Mutating a nanobody against a GGDEF domain-containing protein

The target is a GGDEF domain-containing protein from Bacillales: MKVEEALKIVYENTIGDNSILRELRGGKGLNQQSYKLLIEAMKKLIEEYKDKSEVPKKLALCFVDINNYFYFNKGKYTEEEEKELEDAVHEISYLAEKLFA

The starting nanobody, numbered sequentially along its chain: QWQLVESGGGLVQAGGSLRLSCTASGFTIGNAWLGWYRQTAGNEREWVAFILGPKAIIYADSVKGRFTISRDNAKNTVYLQMNSLKPEDTAVYYCAAIHLRARRISWGQGTPVTVSS

Here is the predicted structure of the unmutated complex.
């Protein structure tokens, strides 16, 4: 995966119209393909920027309102689904912290 | 309890400078993403500057080149240095801390800044 492809995947899956984070907040569940691509893209970007002093402004902006995207409607998901969503939210949050460290 | 307390606001003439401070208590600022927002009467609160980490210090286009966000982890304090102030910078300025692991935002009570022409 190239750096430009990884950036596009993150942009589309955080601030895009049909982003995984907006779907989570909206009660539509977790799109597994999109989630896996987002995780792979974030890991690529962590590696790409580990020795650099700055990341693109647009990449940082994807996460400024991240708190609004991590909350989802309680009671709309089964107990099993909630656990899966919480695990996904924790992994995304962990990778975001590493990306900007 | 997690608190943020702003200080340093006031009245200043256009072209002047102010330095806002925001001191945290109850949590360590090194574990949070830190930012400044501002709000004018009748409008939504808008972000001004953020530190998401050492690689991601970002500014709104309206303040880029004039404002500088920084932090002092030893004093548990985040700063906003505001230079070349304009009347349109008049607002109440709010400090915010985004706690990713707790999924919470802490807000200060705000500090008014008035820039006179």
């Amino acid at each position: 995966m190239k750096v430009e492809e990884a950036l596009k995947i993150v942009y589309e899956n955080t601030i895009g119209d049909n982003s995984i984070l907006r779907e989570l907040r909206g009660g539509k569940g977790l799109n597994q393909q999109s989630y896996k691509l987002l995780i792979e893209a974030m890991k690529k970007l962590i590696e790409e920027y580990k020795d650099k002093s700055e990341v693109p402004k647009k990449l940082a902006l994807c996460f400024v309102d991240i708190n609004n995207y991590f909350y989802f409607n309680k009671g709309k998901y089964t107990e099993e689904e909630e656990k899966e969503l919480e695990d996904a939210v924790h992994e995304i949050s962990y990778l975001a912290e590493k990306l900007f460290a | 309890q997690w608190q943020l307390v702003e200080s340093g606001g006031g009245l200043v003439q256009a072209g002047g400078s102010l330095r806002l401070s925001c001191t945290a208590s109850g949590f360590t600022i090194g574990n949070a993403w830190l930012g400044w927002y501002r709000q004018t009467a009748g409008n939504e609160r808008e972000w001004v500057a953020f530190i998401l980490g050492p690689k991601a210090i970002i500014y709104a286009d309206s303040v880029k080149g004039r404002f500088t966000i920084s932090r002092d982890n030893a004093k548990n304090t985040v700063y906003l240095q505001m230079n070349s102030l304009k009347p349109e910078d008049t607002a109440v300025y709010y400090c915010a801390a985004i706690h990713l692991r707790a999924r919470r935002i802490s807000w200060g009570q705000g500090t008014p800044v008035t820039v006179s022409s």

Every structure and outcome here is a computed prediction, and none rests on measurement.

1. The first candidate carries K55T. Binder Lys55 lies against target Lys50, Ser53, Glu54, Val55 and Phe100. Its backbone pairs with those of target Val55 and Phe100, and it also hydrogen-bonds to the backbone of target Ala101. Is predicted binding tightened or loosened? Result: Greatly loosened, by the look of the prediction. No reliable bound arrangement emerges, so there are no new contacts to read. A short, branched threonine probably cannot match lysine's reach. The starting design remains the parent sequence, meaning the best so far, from which the next candidate is made.

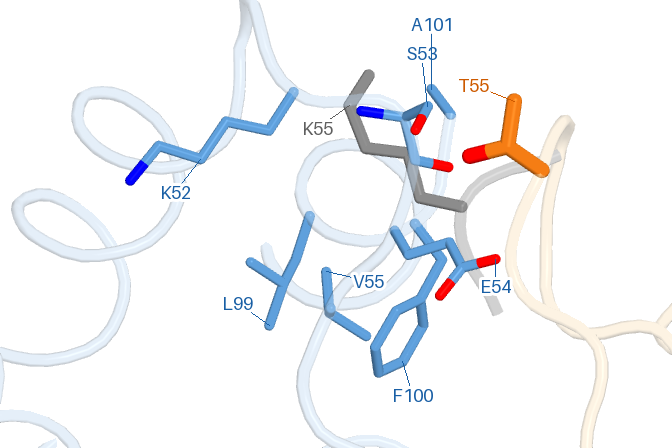
K55T is laid onto the parent's pose near target Glu54, Val55, Phe100 and Ala101, with the old side chain gray, the new one orange and target residues blue. These views use one predicted model apiece and draw its polar contacts as dashes; only those that persist from model to model count as bonds in the text.

2. K55E reverses the charge of the same binder lysine, which bridges target Val55 and the chain's end at Phe100 and Ala101. Is this version predicted to be a better binder than the parent sequence? Result: No, it is predicted to be a far poorer one, and it is dropped. It cannot be placed on the target with confidence. Backbone carbonyl oxygens welcome an ammonium group but not a carboxylate, which may explain the loss.

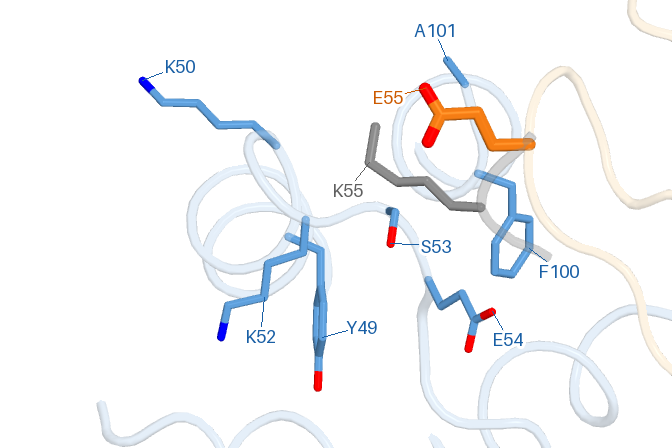
K55E is laid onto the parent's pose beside target Lys50, Glu54, Phe100 and Ala101.

3. Binder Ile58, in CDR2, rests on target Lys57, Ala60 and Leu61. Following I58E, how does modelled binding compare with that of the parent sequence? Result: The candidate is modelled to bind worse, so Ile58 stays. Glutamate keeps target Lys57 and Ala60 but loses Leu61, and it forms no salt bridge with the lysine. Elsewhere, binder Lys55 gains a hydrogen bond to the backbone of target Tyr49, and binder Arg103 reaches target Phe70. These gains apparently do not repay the cost of putting a charge on a largely nonpolar patch.

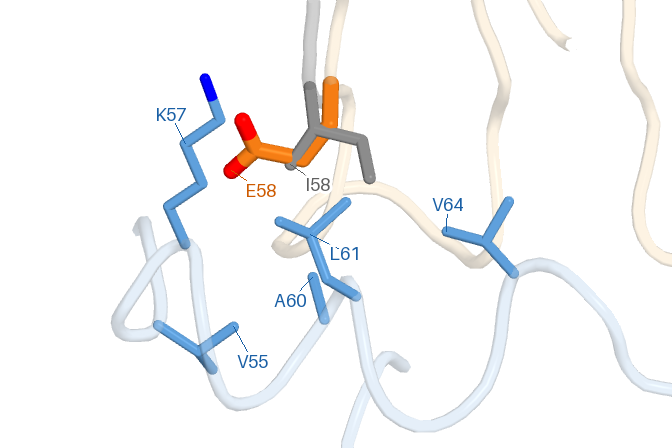
I58E is shown with target Lys57, Ala60, Leu61 and Val64.

4. Binder Arg103, in CDR3, leans on target Val89. With R103Q, is computed binding tightened or loosened? Result: Seemingly neither, and the parent sequence stands. Glutamine only grazes target Phe70, Val89 and His90. Trading one polar side chain for another probably does little for this mostly nonpolar surface, and the positive charge appears dispensable.

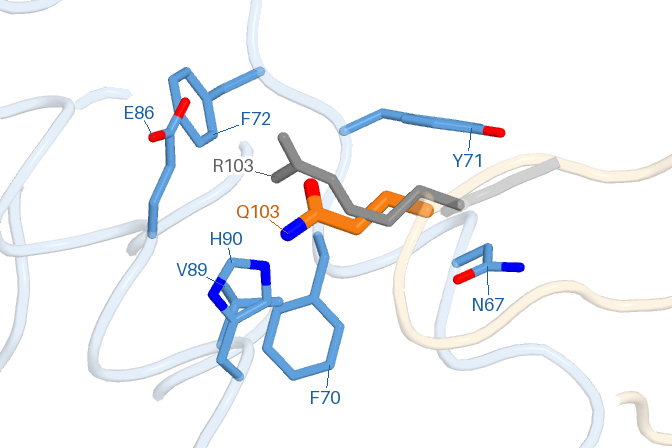
R103Q is shown with target Phe70, Glu86, Val89 and His90.

5. Y59W enlarges binder Tyr59, whose backbone hydrogen-bonds to target Lys57. Should we expect a better binder than the parent sequence? Result: No, the two are predicted to be on par, and tyrosine is retained. Tryptophan makes the same bond, while binder Lys55 adds hydrogen bonds to the backbones of target Tyr49 and Lys50. Because position 59 meets the target through its main chain, the choice of ring probably matters little.

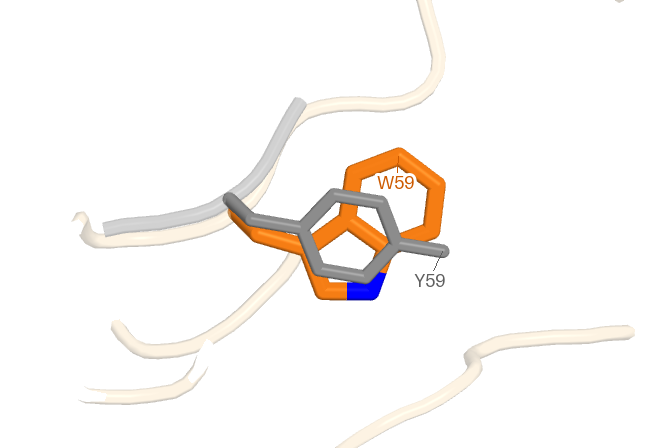
Y59W is shown with no target residue near enough to draw.

6. R103L puts a nonpolar side chain in place of binder Arg103, whose partner is target Val89. How does the candidate compare with the parent sequence in predicted binding? Result: It is predicted to bind better and becomes the new parent sequence. Leu103 settles against target Phe70, Val89 and His90. The likely gain comes from burying hydrocarbon against a valine and two rings, a patch that arginine covers only in part.

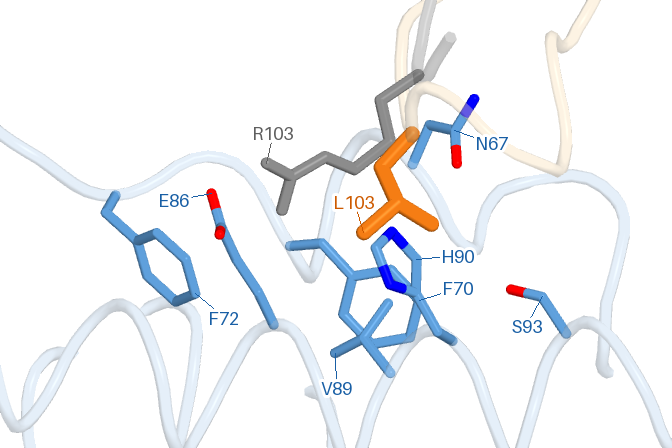
R103L is shown among target Phe70, Val89, His90 and Ser93.

7. Binder Leu103 now covers target Phe70, Val89 and His90. With L103D, is modelled binding tightened or loosened? Result: Loosened, by the look of the model, so leucine stays. Aspartate gives up all three contacts and merely brushes target Asn67. A short, charged side chain is costly to strip of water and probably offers this patch little in return.

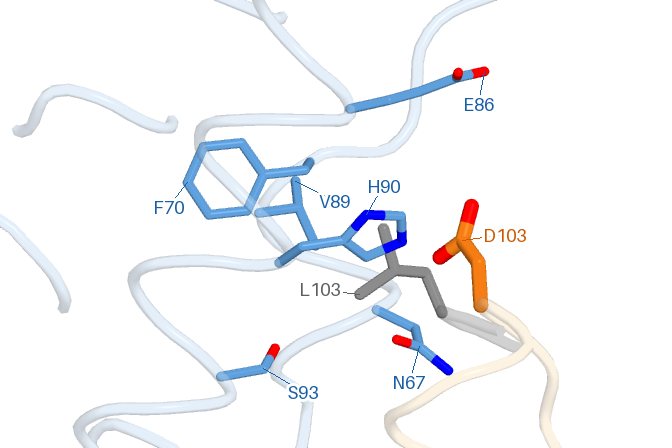
L103D is shown with target Asn67, Phe70, Val89 and His90.

8. R101H replaces binder Arg101, which forms a salt bridge with target Glu97 and bonds through its own backbone to target His90. Is this version computed to be a better binder than the parent sequence? Result: No, they are computed to be about level, and arginine is kept. Histidine hydrogen-bonds to target His90 and Glu97 and sits against target His90, Ser93 and Tyr94. These contacts plausibly make up for the missing salt bridge.

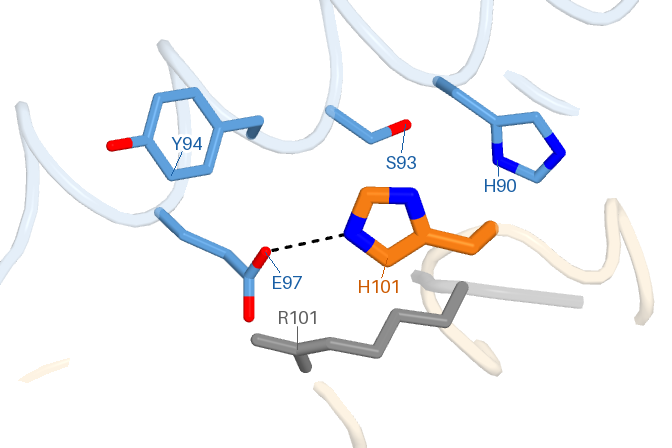
R101H is shown with target His90, Ser93, Tyr94 and Glu97.

9. L103S puts a small, neutral, polar residue where binder Leu103 meets target Phe70, Val89 and His90. How does expected binding compare with that of the parent sequence? Result: The candidate is expected to bind worse and is set aside. Serine makes only glancing contact with target Asn67, Phe70, Val89 and Ser93. Since both serine and aspartate fall short of leucine, lost nonpolar bulk is a likelier explanation than charge alone.

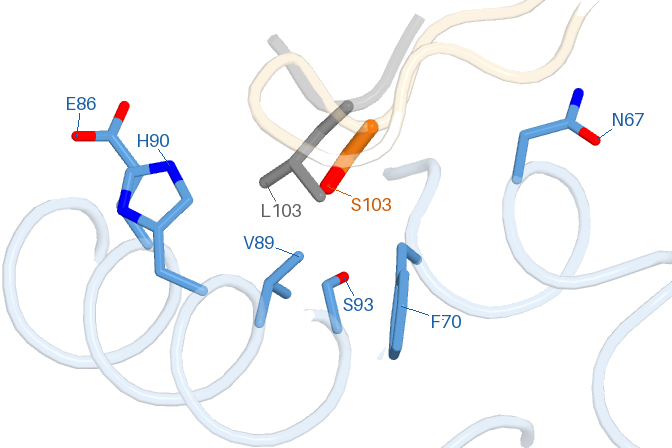
L103S is shown with target Asn67, Phe70, Val89 and Ser93.

10. Binder Gly53, in CDR2, lies at the edge of contact with target Phe100. Does G53I tighten or loosen predicted binding? Result: It loosens it sharply in the prediction, and glycine remains. The candidate has no trustworthy placement on the target. Glycine allows backbone angles and close approaches that a branched residue resists, so isoleucine may distort the loop carrying binder Lys55.

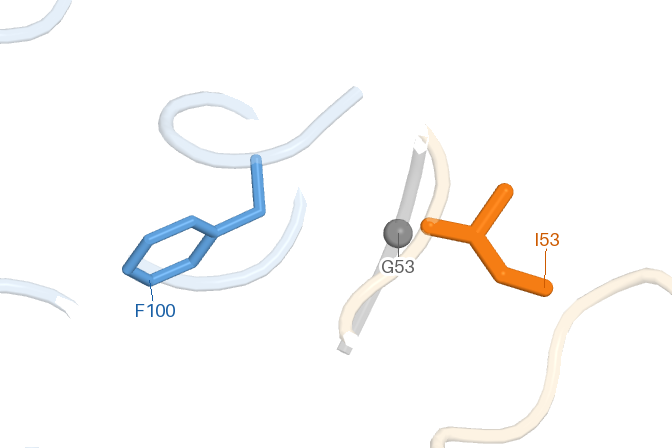
G53I is shown beside target Phe100.

11. I98H brings a polar ring to CDR3, where binder Ile98 touches target Val64 and Asn67. Is the histidine version predicted to be the better binder? Result: No, it is predicted to match the parent sequence, which keeps Ile98. Histidine contacts target Val64 and Asp65 and hydrogen-bonds to the backbone of that valine. The backbone of binder His99 also gains a bond to target Asn67. One set of contacts seems to be exchanged for another of similar worth.

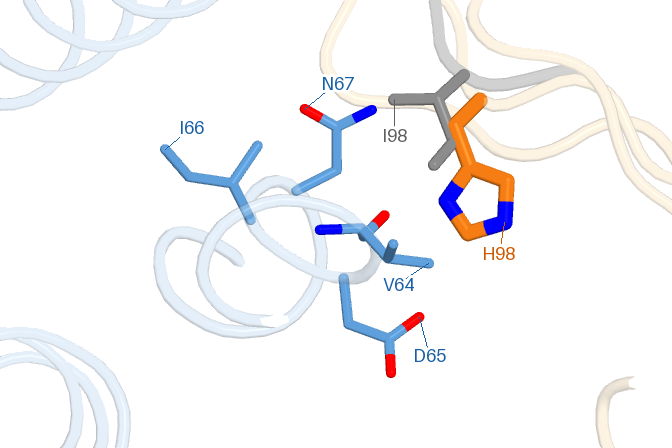
I98H is shown with target Val64, Asp65, Ile66 and Asn67.

12. G53H adds a side chain at binder Gly53, which only skims target Phe100. Following this mutation, how does computed binding compare with that of the parent sequence? Result: It is computed to be far worse, and the mutation is discarded. Histidine likewise only skims target Phe100, and the backbone of binder Tyr59 loses its bond to target Lys57. These small changes hardly explain so large a drop. Taken with G53I, the result suggests that the loop needs glycine's size or flexibility.

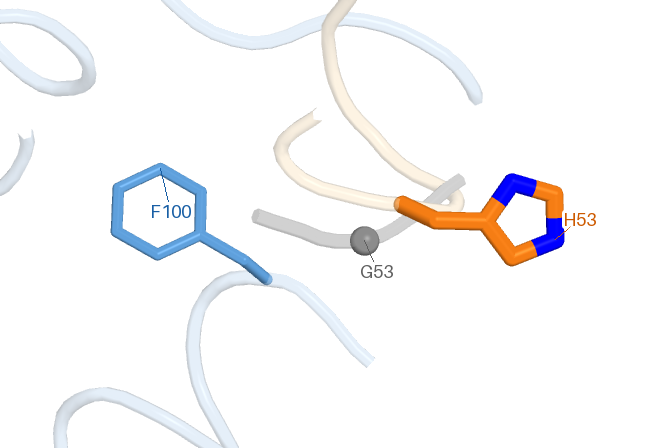
G53H is shown beside target Phe100.

13. Binder His99, in CDR3, makes faint contact with target Asn67. With H99Y, is modelled binding tightened or loosened? Result: Loosened, as far as the model shows, so His99 stays. Tyrosine finds no lasting partner on the target. Binder Arg101 gains contact with target Tyr94 and Glu97, but binder Lys55 loses its backbone pairing with target Phe100 and its packing against target Ala101. The harm may be indirect, arising from a shift in how the nanobody sits.

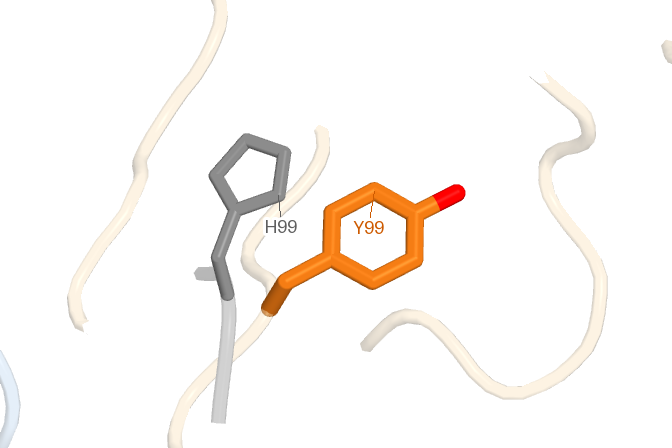
H99Y is shown with no target residue within drawing range.

14. P54N replaces binder Pro54, a CDR2 residue resting on target Ala101. Is this version expected to be a better binder than the parent sequence? Result: Yes, it is predicted to be better, and the parent sequence now carries P54N/R103L. Asn54 keeps the contact with target Ala101 and adds a backbone-to-backbone hydrogen bond with target Phe100. Proline has no amide hydrogen to donate, so supplying one is a plausible source of the gain. Other contacts shift too: binder Lys55 now lies against target Tyr49 rather than Ala101, and binder Arg101 against target Tyr94 and Glu97. Target Lys57 loses its hydrogen bond with binder Tyr59 and its salt bridge with binder Asp61.

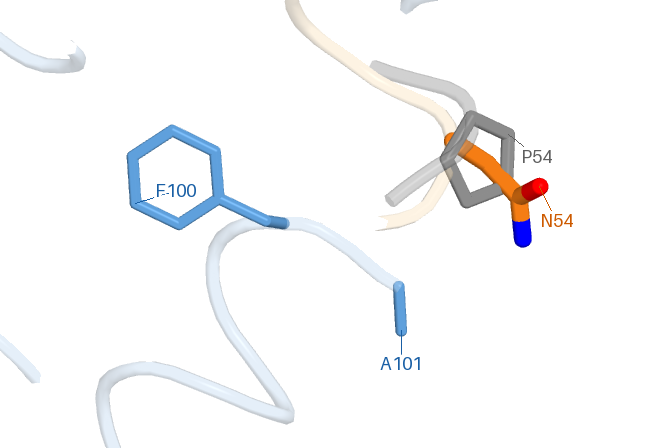
P54N is shown with target Phe100 and Ala101.

15. Binder Ile105, in CDR3, sits against target Asn67. Following I105T, how does predicted binding compare with that of the parent sequence? Result: It is predicted to be comparable, and Ile105 is retained. Threonine lightly brushes target Asn67 and Phe70, and binder Arg101 loses contact with target Tyr94. The packing given up here probably contributes little.

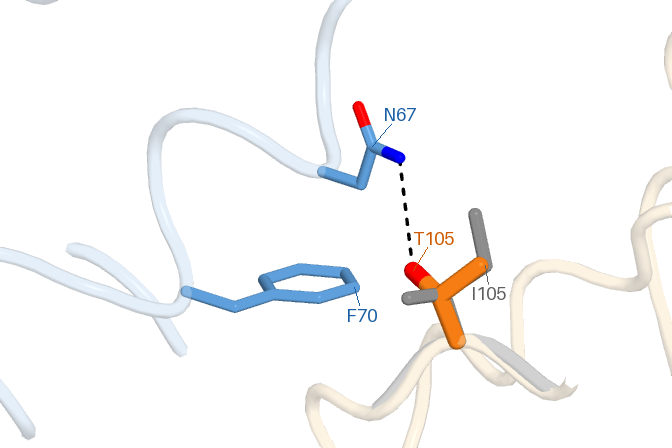
I105T is shown with target Asn67 and Phe70.

16. K55Y puts an aromatic ring at binder Lys55. The lysine now lies along target Tyr49, Glu54, Val55 and Phe100, pairs backbones with the last two, and hydrogen-bonds to the backbones of target Lys52 and Ala101. Is computed binding tightened or loosened? Result: Much loosened, going by the computation, and lysine stays. No dependable complex is obtained. With threonine, glutamate and tyrosine all faring badly, the site appears to need a long, slender side chain with a positive tip.

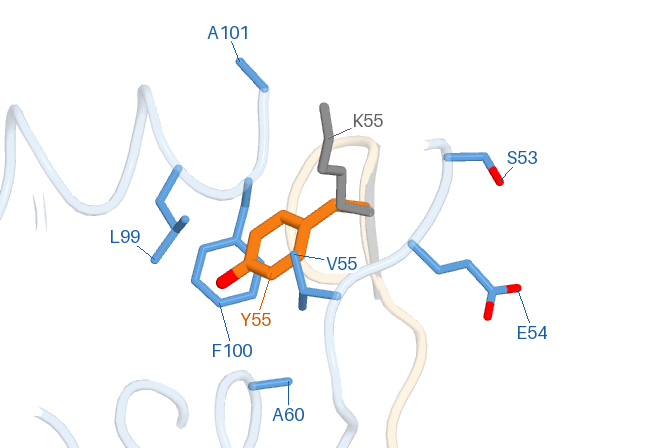
K55Y is laid onto the parent's pose near target Glu54, Val55, Phe100 and Ala101.

17. L52D introduces a charge where binder Leu52 nestles among target Ala60, Phe63 and Phe100. Is this version modelled as a better binder than the parent sequence? Result: No, it is modelled as a far poorer one and is not kept. Its position on the target is left uncertain. A carboxylate among a methyl group and two phenyl rings would probably shed water without finding a polar partner.

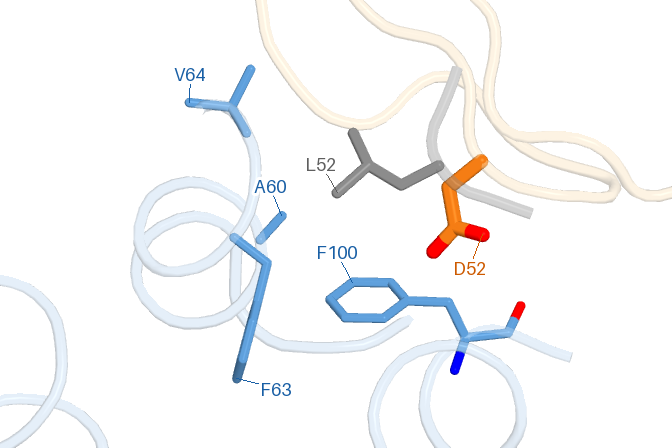
L52D is laid onto the parent's pose among target Ala60, Phe63, Val64 and Phe100.

18. Binder Arg101 lies against target Tyr94 and Glu97 and forms a salt bridge with the latter. Following R101F, how does expected binding compare with that of the parent sequence? Result: It is expected to be far worse, so arginine remains. Phenylalanine scarcely reaches target Glu97. Binder Ile98 also loses target Asn67 and Phe70, and binder Leu100 loses target Ser93. Unlike arginine or histidine, phenylalanine has no side-chain hydrogen bond to offer the glutamate, and losing that link may unsettle much of CDR3.

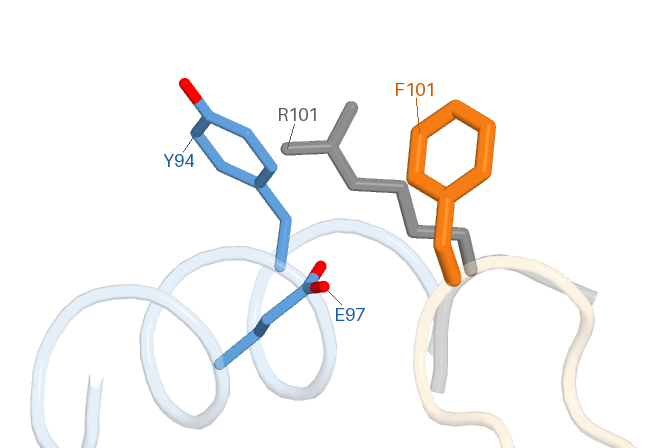
R101F is shown with target Tyr94 and Glu97.

The best design overall carries P54N/R103L and is predicted to bind far better than the starting nanobody, with a confidently modelled interface: QWQLVESGGGLVQAGGSLRLSCTASGFTIGNAWLGWYRQTAGNEREWVAFILGNKAIIYADSVKGRFTISRDNAKNTVYLQMNSLKPEDTAVYYCAAIHLRALRISWGQGTPVTVSS

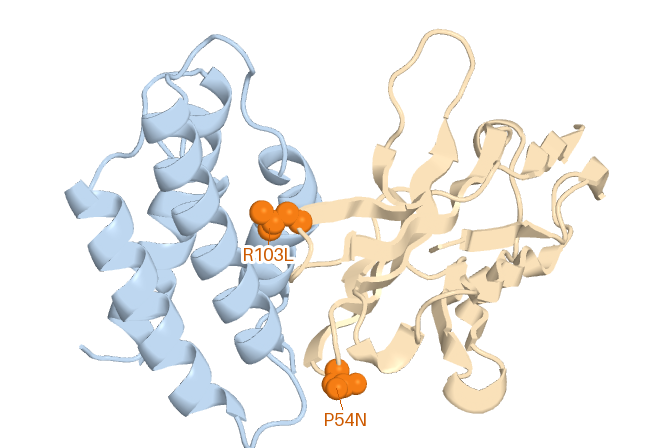
The whole final complex is shown with the target pale blue, the binder pale orange and the side chains changed by P54N/R103L as orange spheres.

The predictions favor a binder whose CDR2 fits closely around target Phe100. That means a nonpolar leucine at binder position 52, glycine at 53, a residue able to donate a backbone hydrogen bond at 54, such as asparagine, and lysine at 55 to engage the target's backbone. Binder position 58 is best left nonpolar against target Ala60, Leu61 and Val64. Binder Trp33, Trp47 and Phe50 also cover this nonpolar face, although no candidate tests them.

In CDR3, the predictions favor leucine at binder position 103, against target Phe70, Val89 and His90, and a polar partner for target Glu97 at binder position 101, where arginine and histidine perform alike. Binder positions 59, 98 and 105 each tolerate the one mutation tried, without gain. The changes predicted to weaken binding, and so to avoid in the binder, are acidic residues at 52 or 58, small polar ones at 103, bulk at 53, tyrosine at 99, phenylalanine at 101 and the loss of Lys55.